The target is a bacterial 4Fe-4S Mo/W bis-MGD-type domain-containing protein.

Target sequence: MKKTFDCIVCPMSCHLEVTKQKDDIQVRGNSCLKGAAFARQEMIEPMRMLTTTIRIEHAIYPLLPVITSRNVPKAKLFAIMEACKHVCVSAPVHVNDVIVKNIADSGADLLASRSMERRI

Starting minibinder sequence: DLNKDAKKLGLSFVKKEEFPDETRIIYKFEGGFLTVTYPEEGIEFVAELELADSKEETDELFDRINKAEQLILKEILELQQ

Every structure and outcome described here is a computed prediction, not a laboratory measurement.

## Mutant 1: I43K

Q: Would I43K, in the binder's fourth strand, be a gain or a loss for binding?

A: A large predicted loss. In the parent, meaning the best design so far, I43 makes backbone hydrogen bonds with target M49 and T51. The mutant cannot be placed reliably, so its contacts are unknown. A charge may be poorly tolerated near the target's hydrophobic L50 and L77 and positive R48.

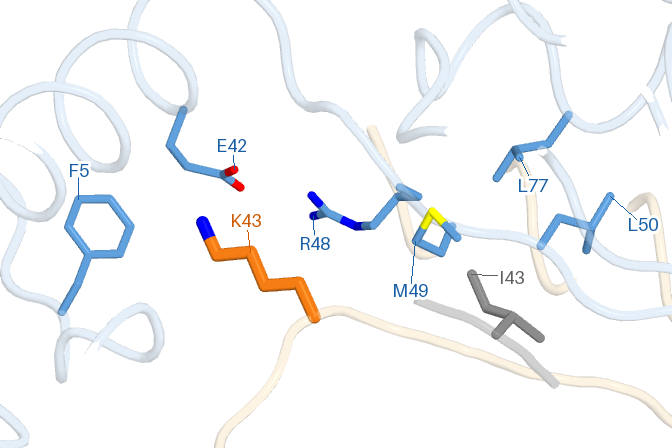
I43K overlaid on the parent's pose, with the old side chain gray, the new one orange, and target residues including R48, M49, L50 and L77 blue. In every panel, a dashed line is a polar contact in that particular model; the description keeps to bonds found in a majority of the models.

## Mutant 2: K55Q

Q: Does K55Q, in the binder's second helix, enhance affinity over the parent?

A: No, predicted affinity is comparable. K55 sits near the similarly charged target R55, while glutamine just grazes target E57. Removing that repulsion brings no clear benefit, and lysine stays.

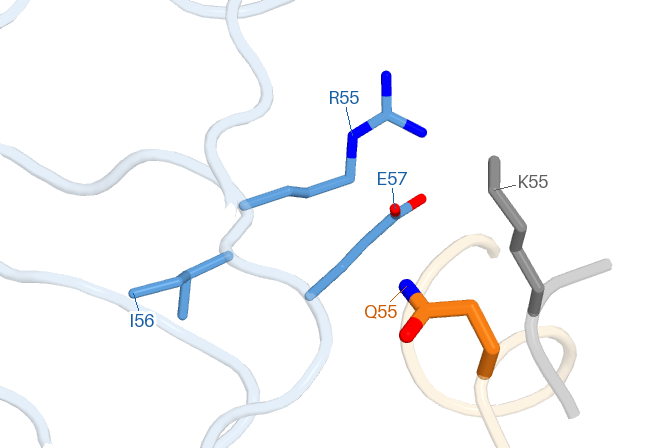
K55Q beside target R55, I56 and E57.

## Mutant 3: T58Y

Q: Up, down or flat: how does T58Y, in the same helix, affect binding?

A: Flat, by prediction. Threonine rests against target P62. Tyrosine keeps that contact, reaches target R55 and hydrogen-bonds to the target backbone at I56 and P62. Packing lost elsewhere, at target I60 and M81, may offset these additions.

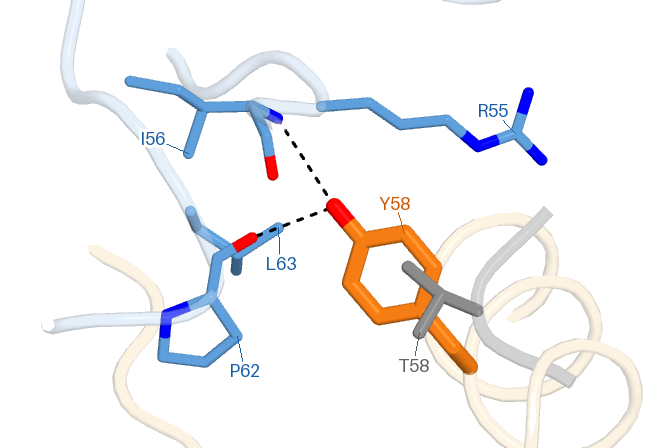
T58Y with target R55, I56, P62 and L63.

## Mutant 4: V46I

Q: Is V46I, in the fourth strand, a gain or a loss for binding?

A: A predicted gain, and this mutant becomes the parent. Valine has no consistent target contact, and isoleucine only brushes target T51 and P65. Elsewhere, binder A47 and F62 meet target T53, and binder K55 forms a salt bridge with target E57. The benefit may come from how this particular design settles against the target, since isoleucine's own contacts explain little.

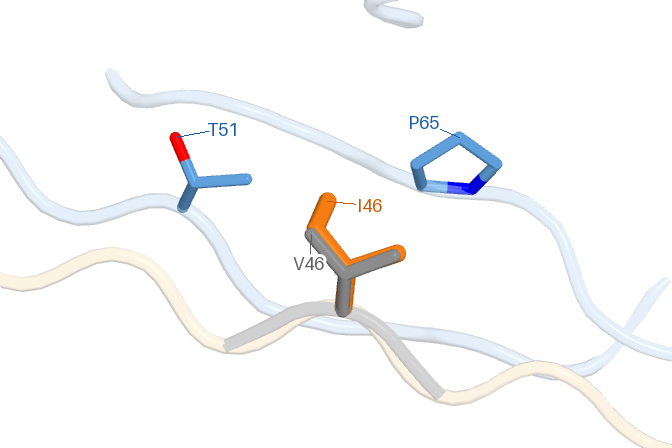
V46I near target T51 and P65.

## Mutant 5: Q70K

Q: Does the second-helix mutant Q70K bind more tightly than the parent?

A: No, predicted affinity is diminished. Q70 lies against target F78 and M81 and hydrogen-bonds to target E82. Lysine makes a salt bridge with E82, but leaves F78 and sits near the target's positive K85. Binder A47 also loses target T53, and the salt bridge from binder K55 to target E57 disappears. These wider losses may matter more than the local exchange.

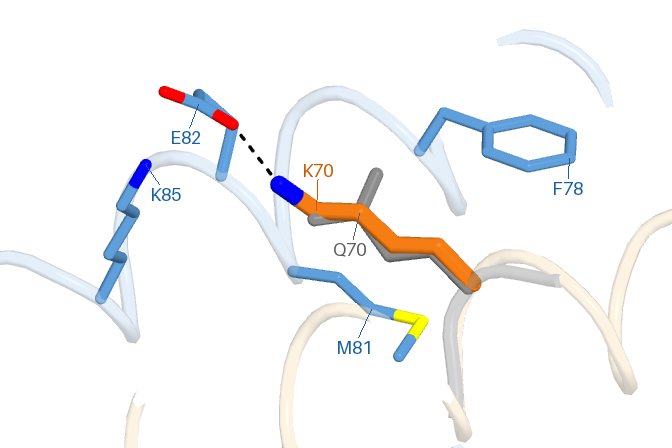
Q70K with target F78, M81, E82 and K85, the parent overlaid on the mutant's pose.

## Mutant 6: E44Q

Q: Does binding go up, go down or stay flat with E44Q, in the fourth strand?

A: It is predicted to stay flat. Both side chains lean on target T51, suggesting that this contact needs no charge. Binder E41 loses its backbone hydrogen bond with target M49, at no evident cost.

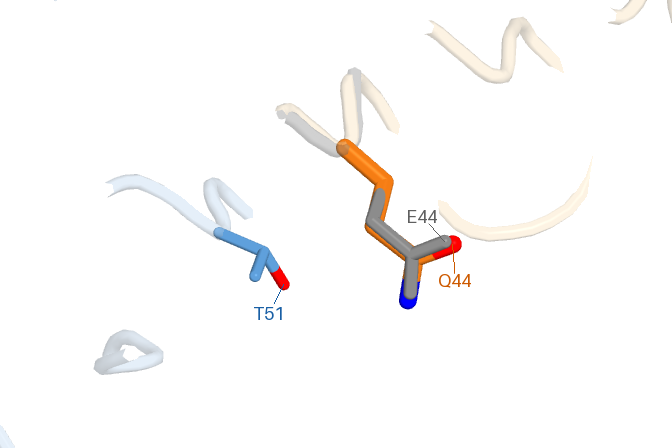
E44Q beside target T51, the parent overlaid on the mutant's pose.

## Mutant 7: Q70R

Q: Would Q70R be a gain or a loss for binding?

A: A predicted loss. Like lysine, arginine forms a salt bridge with target E82, keeps target M81, gives up target F78 and brings positive charge near target K85. The same contacts of binder A47 and K55 vanish too. A new salt bridge apparently cannot cover the combined cost in this parent.

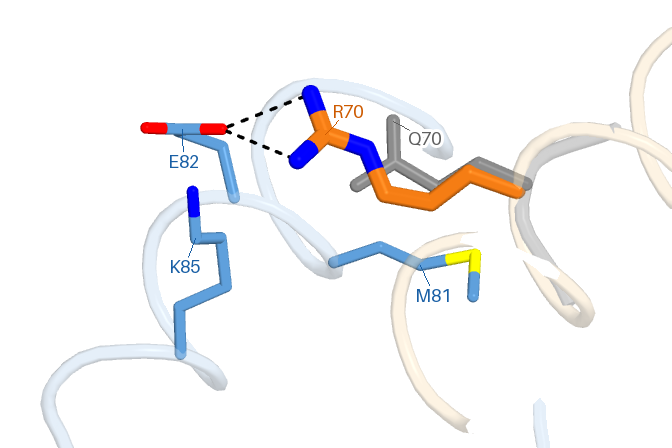
Q70R with target M81, E82 and K85, the parent overlaid on the mutant's pose.

## Mutant 8: F45R

Q: Does F45R, in the fourth strand, enhance affinity?

A: No, predicted affinity is greatly diminished. F45 nestles against target L50 and M81 while its backbone pairs with target T51. The mutant yields no trustworthy bound arrangement, probably because a charged side chain is a poor replacement for an aromatic ring on this hydrophobic patch.

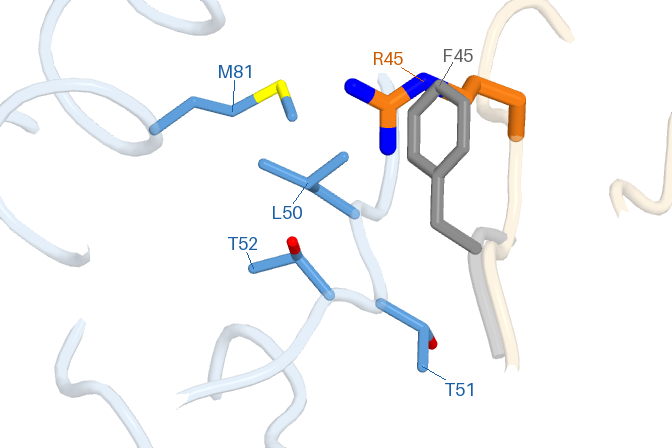
F45R overlaid on the parent's pose, with target L50, T51, T52 and M81.

## Mutant 9: P39N

Q: Up, down or flat: what does P39N, in the third strand, do to binding?

A: Up, by prediction, so N39 joins I46 in the parent. Proline makes no lasting target contact, whereas asparagine rests against target I8, as does binder E41 in this mutant. That packing, perhaps helped by a freer backbone, seems to outweigh binder E40 approaching the similarly charged target E42.

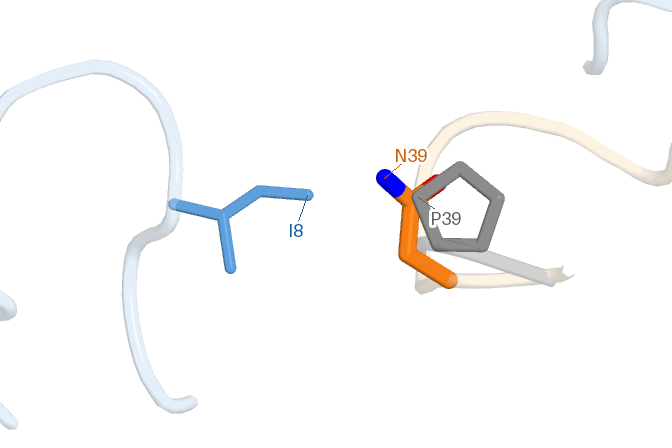
P39N beside target I8, the parent overlaid on the mutant's pose.

## Mutant 10: Q70K with N39

Q: With N39 in the parent, is Q70K a gain or a loss?

A: Neither one, by prediction, and glutamine stays. Lysine again pairs with target E82, leaves target F78 and sits near target K85, but this time nothing is lost elsewhere. Its earlier penalty therefore seems to depend on the surrounding design.

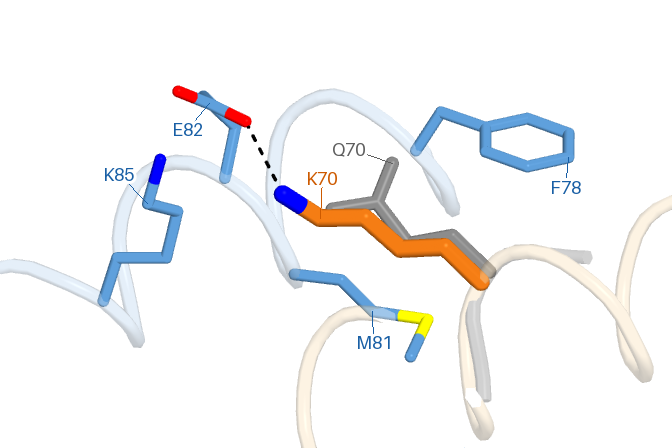
Q70K with target F78, M81, E82 and K85.

## Mutant 11: E41Y

Q: Does the loop substitution E41Y improve on the parent's affinity?

A: No, computed affinity is comparable. Both residues contact target I8 and F38 and make a backbone hydrogen bond with target M49. Very different side chains can apparently do this job.

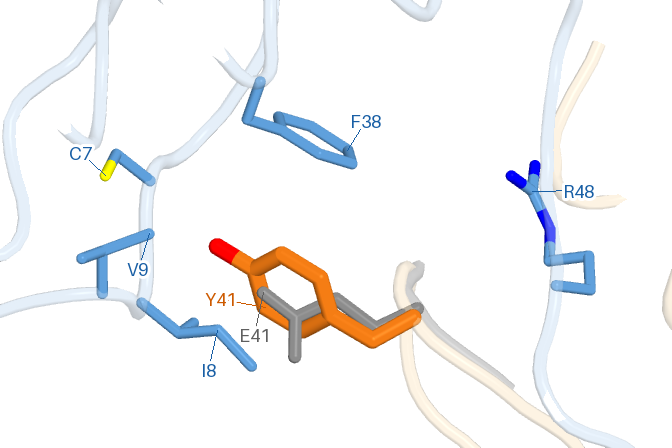
E41Y among target C7, I8, V9, F38 and R48.

## Mutant 12: I43F

Q: Is binding up, down or flat with I43F?

A: Flat, as modelled. Phenylalanine preserves the backbone bonds to target M49 and T51 and the contact with target R48. It also reaches target L77, but the binder's own L77 loses touch with that residue, and binder Q80 loses its hydrogen bond to target R48. Taken with I43K, this suggests that the position accepts hydrophobic bulk much more readily than positive charge.

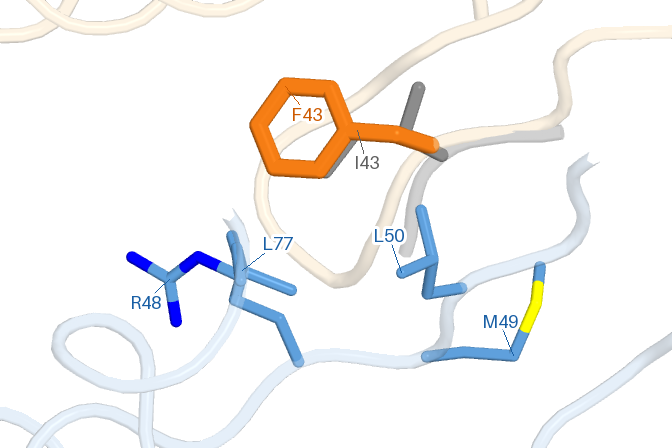
I43F with target R48, M49, L50 and L77.

## Mutant 13: F62Y

Q: Would F62Y, in the second helix, bring a gain or a loss?

A: Neither is predicted. Both rings contact target T53, I54, R55, L63 and K85. Tyrosine adds hydrogen bonds to the target backbone at T53 and C84, which may only repay the cost of taking its hydroxyl out of water.

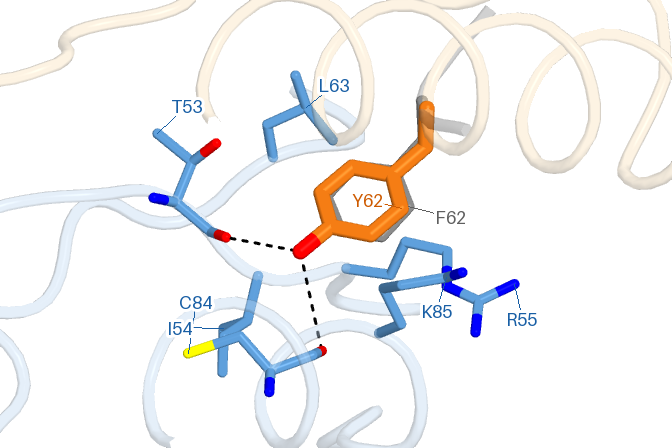
F62Y among target T53, I54, R55, L63, C84 and K85.

## Mutant 14: D59N

Q: Does D59N, in the same helix, strengthen binding over the parent?

A: No, expected affinity is comparable. Aspartate's salt bridge with target R55 becomes a hydrogen bond from asparagine, so a neutral polar partner seems sufficient.

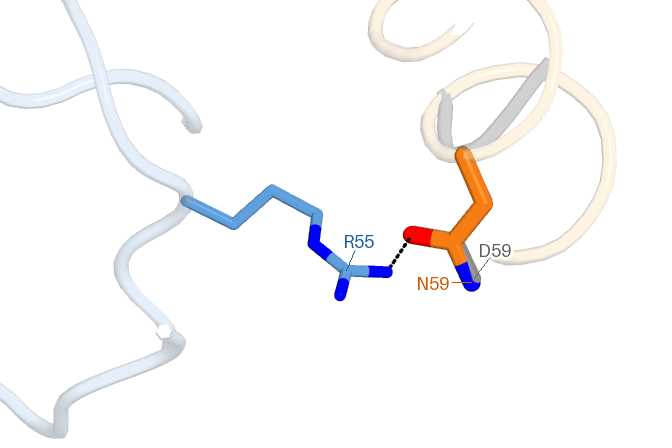
D59N beside target R55.

## Mutant 15: L49A

Q: Up, down or flat: how does L49A, in the fourth strand, change binding?

A: Predicted binding goes up, and A49 is carried forward. Leucine contacts target P62 and L63, while alanine keeps only P62. Binder L51, in the adjoining loop, now settles against target I60, Y61 and R119. The smaller side chain may give that loop room to approach, outweighing contacts lost by binder I43 and T58.

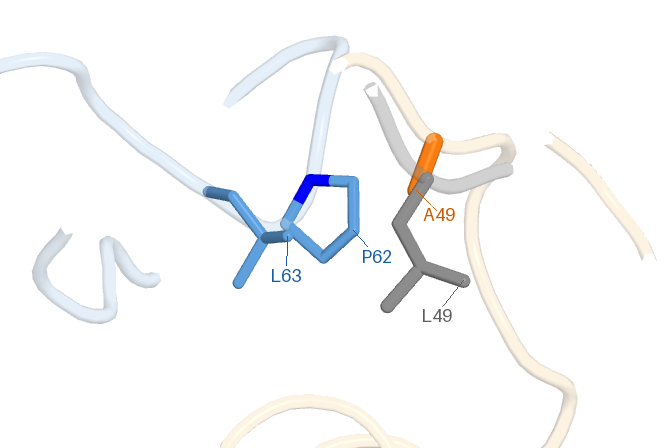
L49A with target P62 and L63.

## Mutant 16: I46V

Q: Is I46V, which restores the starting valine, a gain or a loss?

A: Neither one, by prediction, so the parent keeps isoleucine. Its faint contacts with target T51 and P65 disappear without a clear penalty. The earlier advantage of isoleucine seems to matter less once binder N39 and A49 are present.

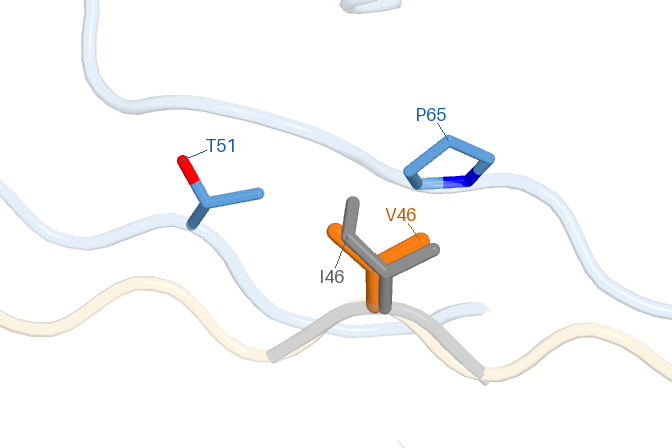
I46V near target T51 and P65.

## What this target wants

The best design overall is mutant 15, which combines P39N, V46I and L49A. It is predicted to bind far better than the start, with a confidently modelled interface.

Final sequence: DLNKDAKKLGLSFVKKEEFPDETRIIYKFEGGFLTVTYNEEGIEFIAEAELADSKEETDELFDRINKAEQLILKEILELQQ

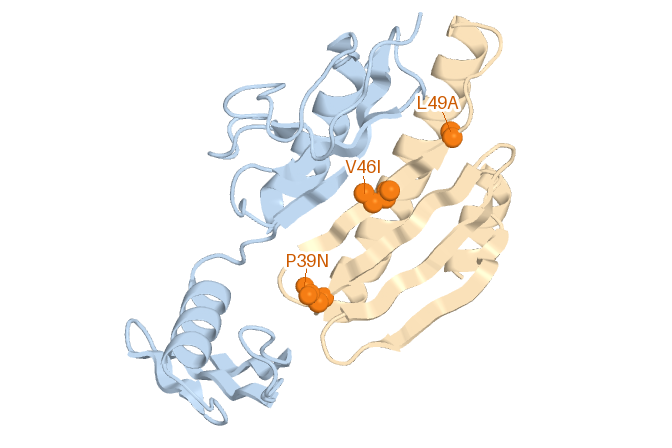
The final complex, with the target pale blue, the binder pale orange, and the side chains changed by P39N, V46I and L49A as orange spheres.

The predictions favor a binder strand that pairs with the target backbone at M49 and T51, with hydrophobic side chains at binder positions 43 (isoleucine or phenylalanine) and 45 (phenylalanine). Positive charge at either position is the clearest thing to avoid. At the flanks, they favor asparagine at binder 39, against target I8, and a small residue at 49, with binder L51 reaching target I60 and Y61. Position 46 accepts isoleucine or valine in the final design.

The binder's second helix supplies an aromatic ring at 62 and a polar partner for target R55 at 59. Its L73 and L77 cover target L77 and F78, though neither binder position is varied here. At binder 70 the predictions lean toward glutamine, since positive residues near target K85 are at best neutral. Extra hydrogen bonds from tyrosine at binder 58 or 62 bring no predicted advantage, so an added contact is best judged alongside what happens across the rest of the interface.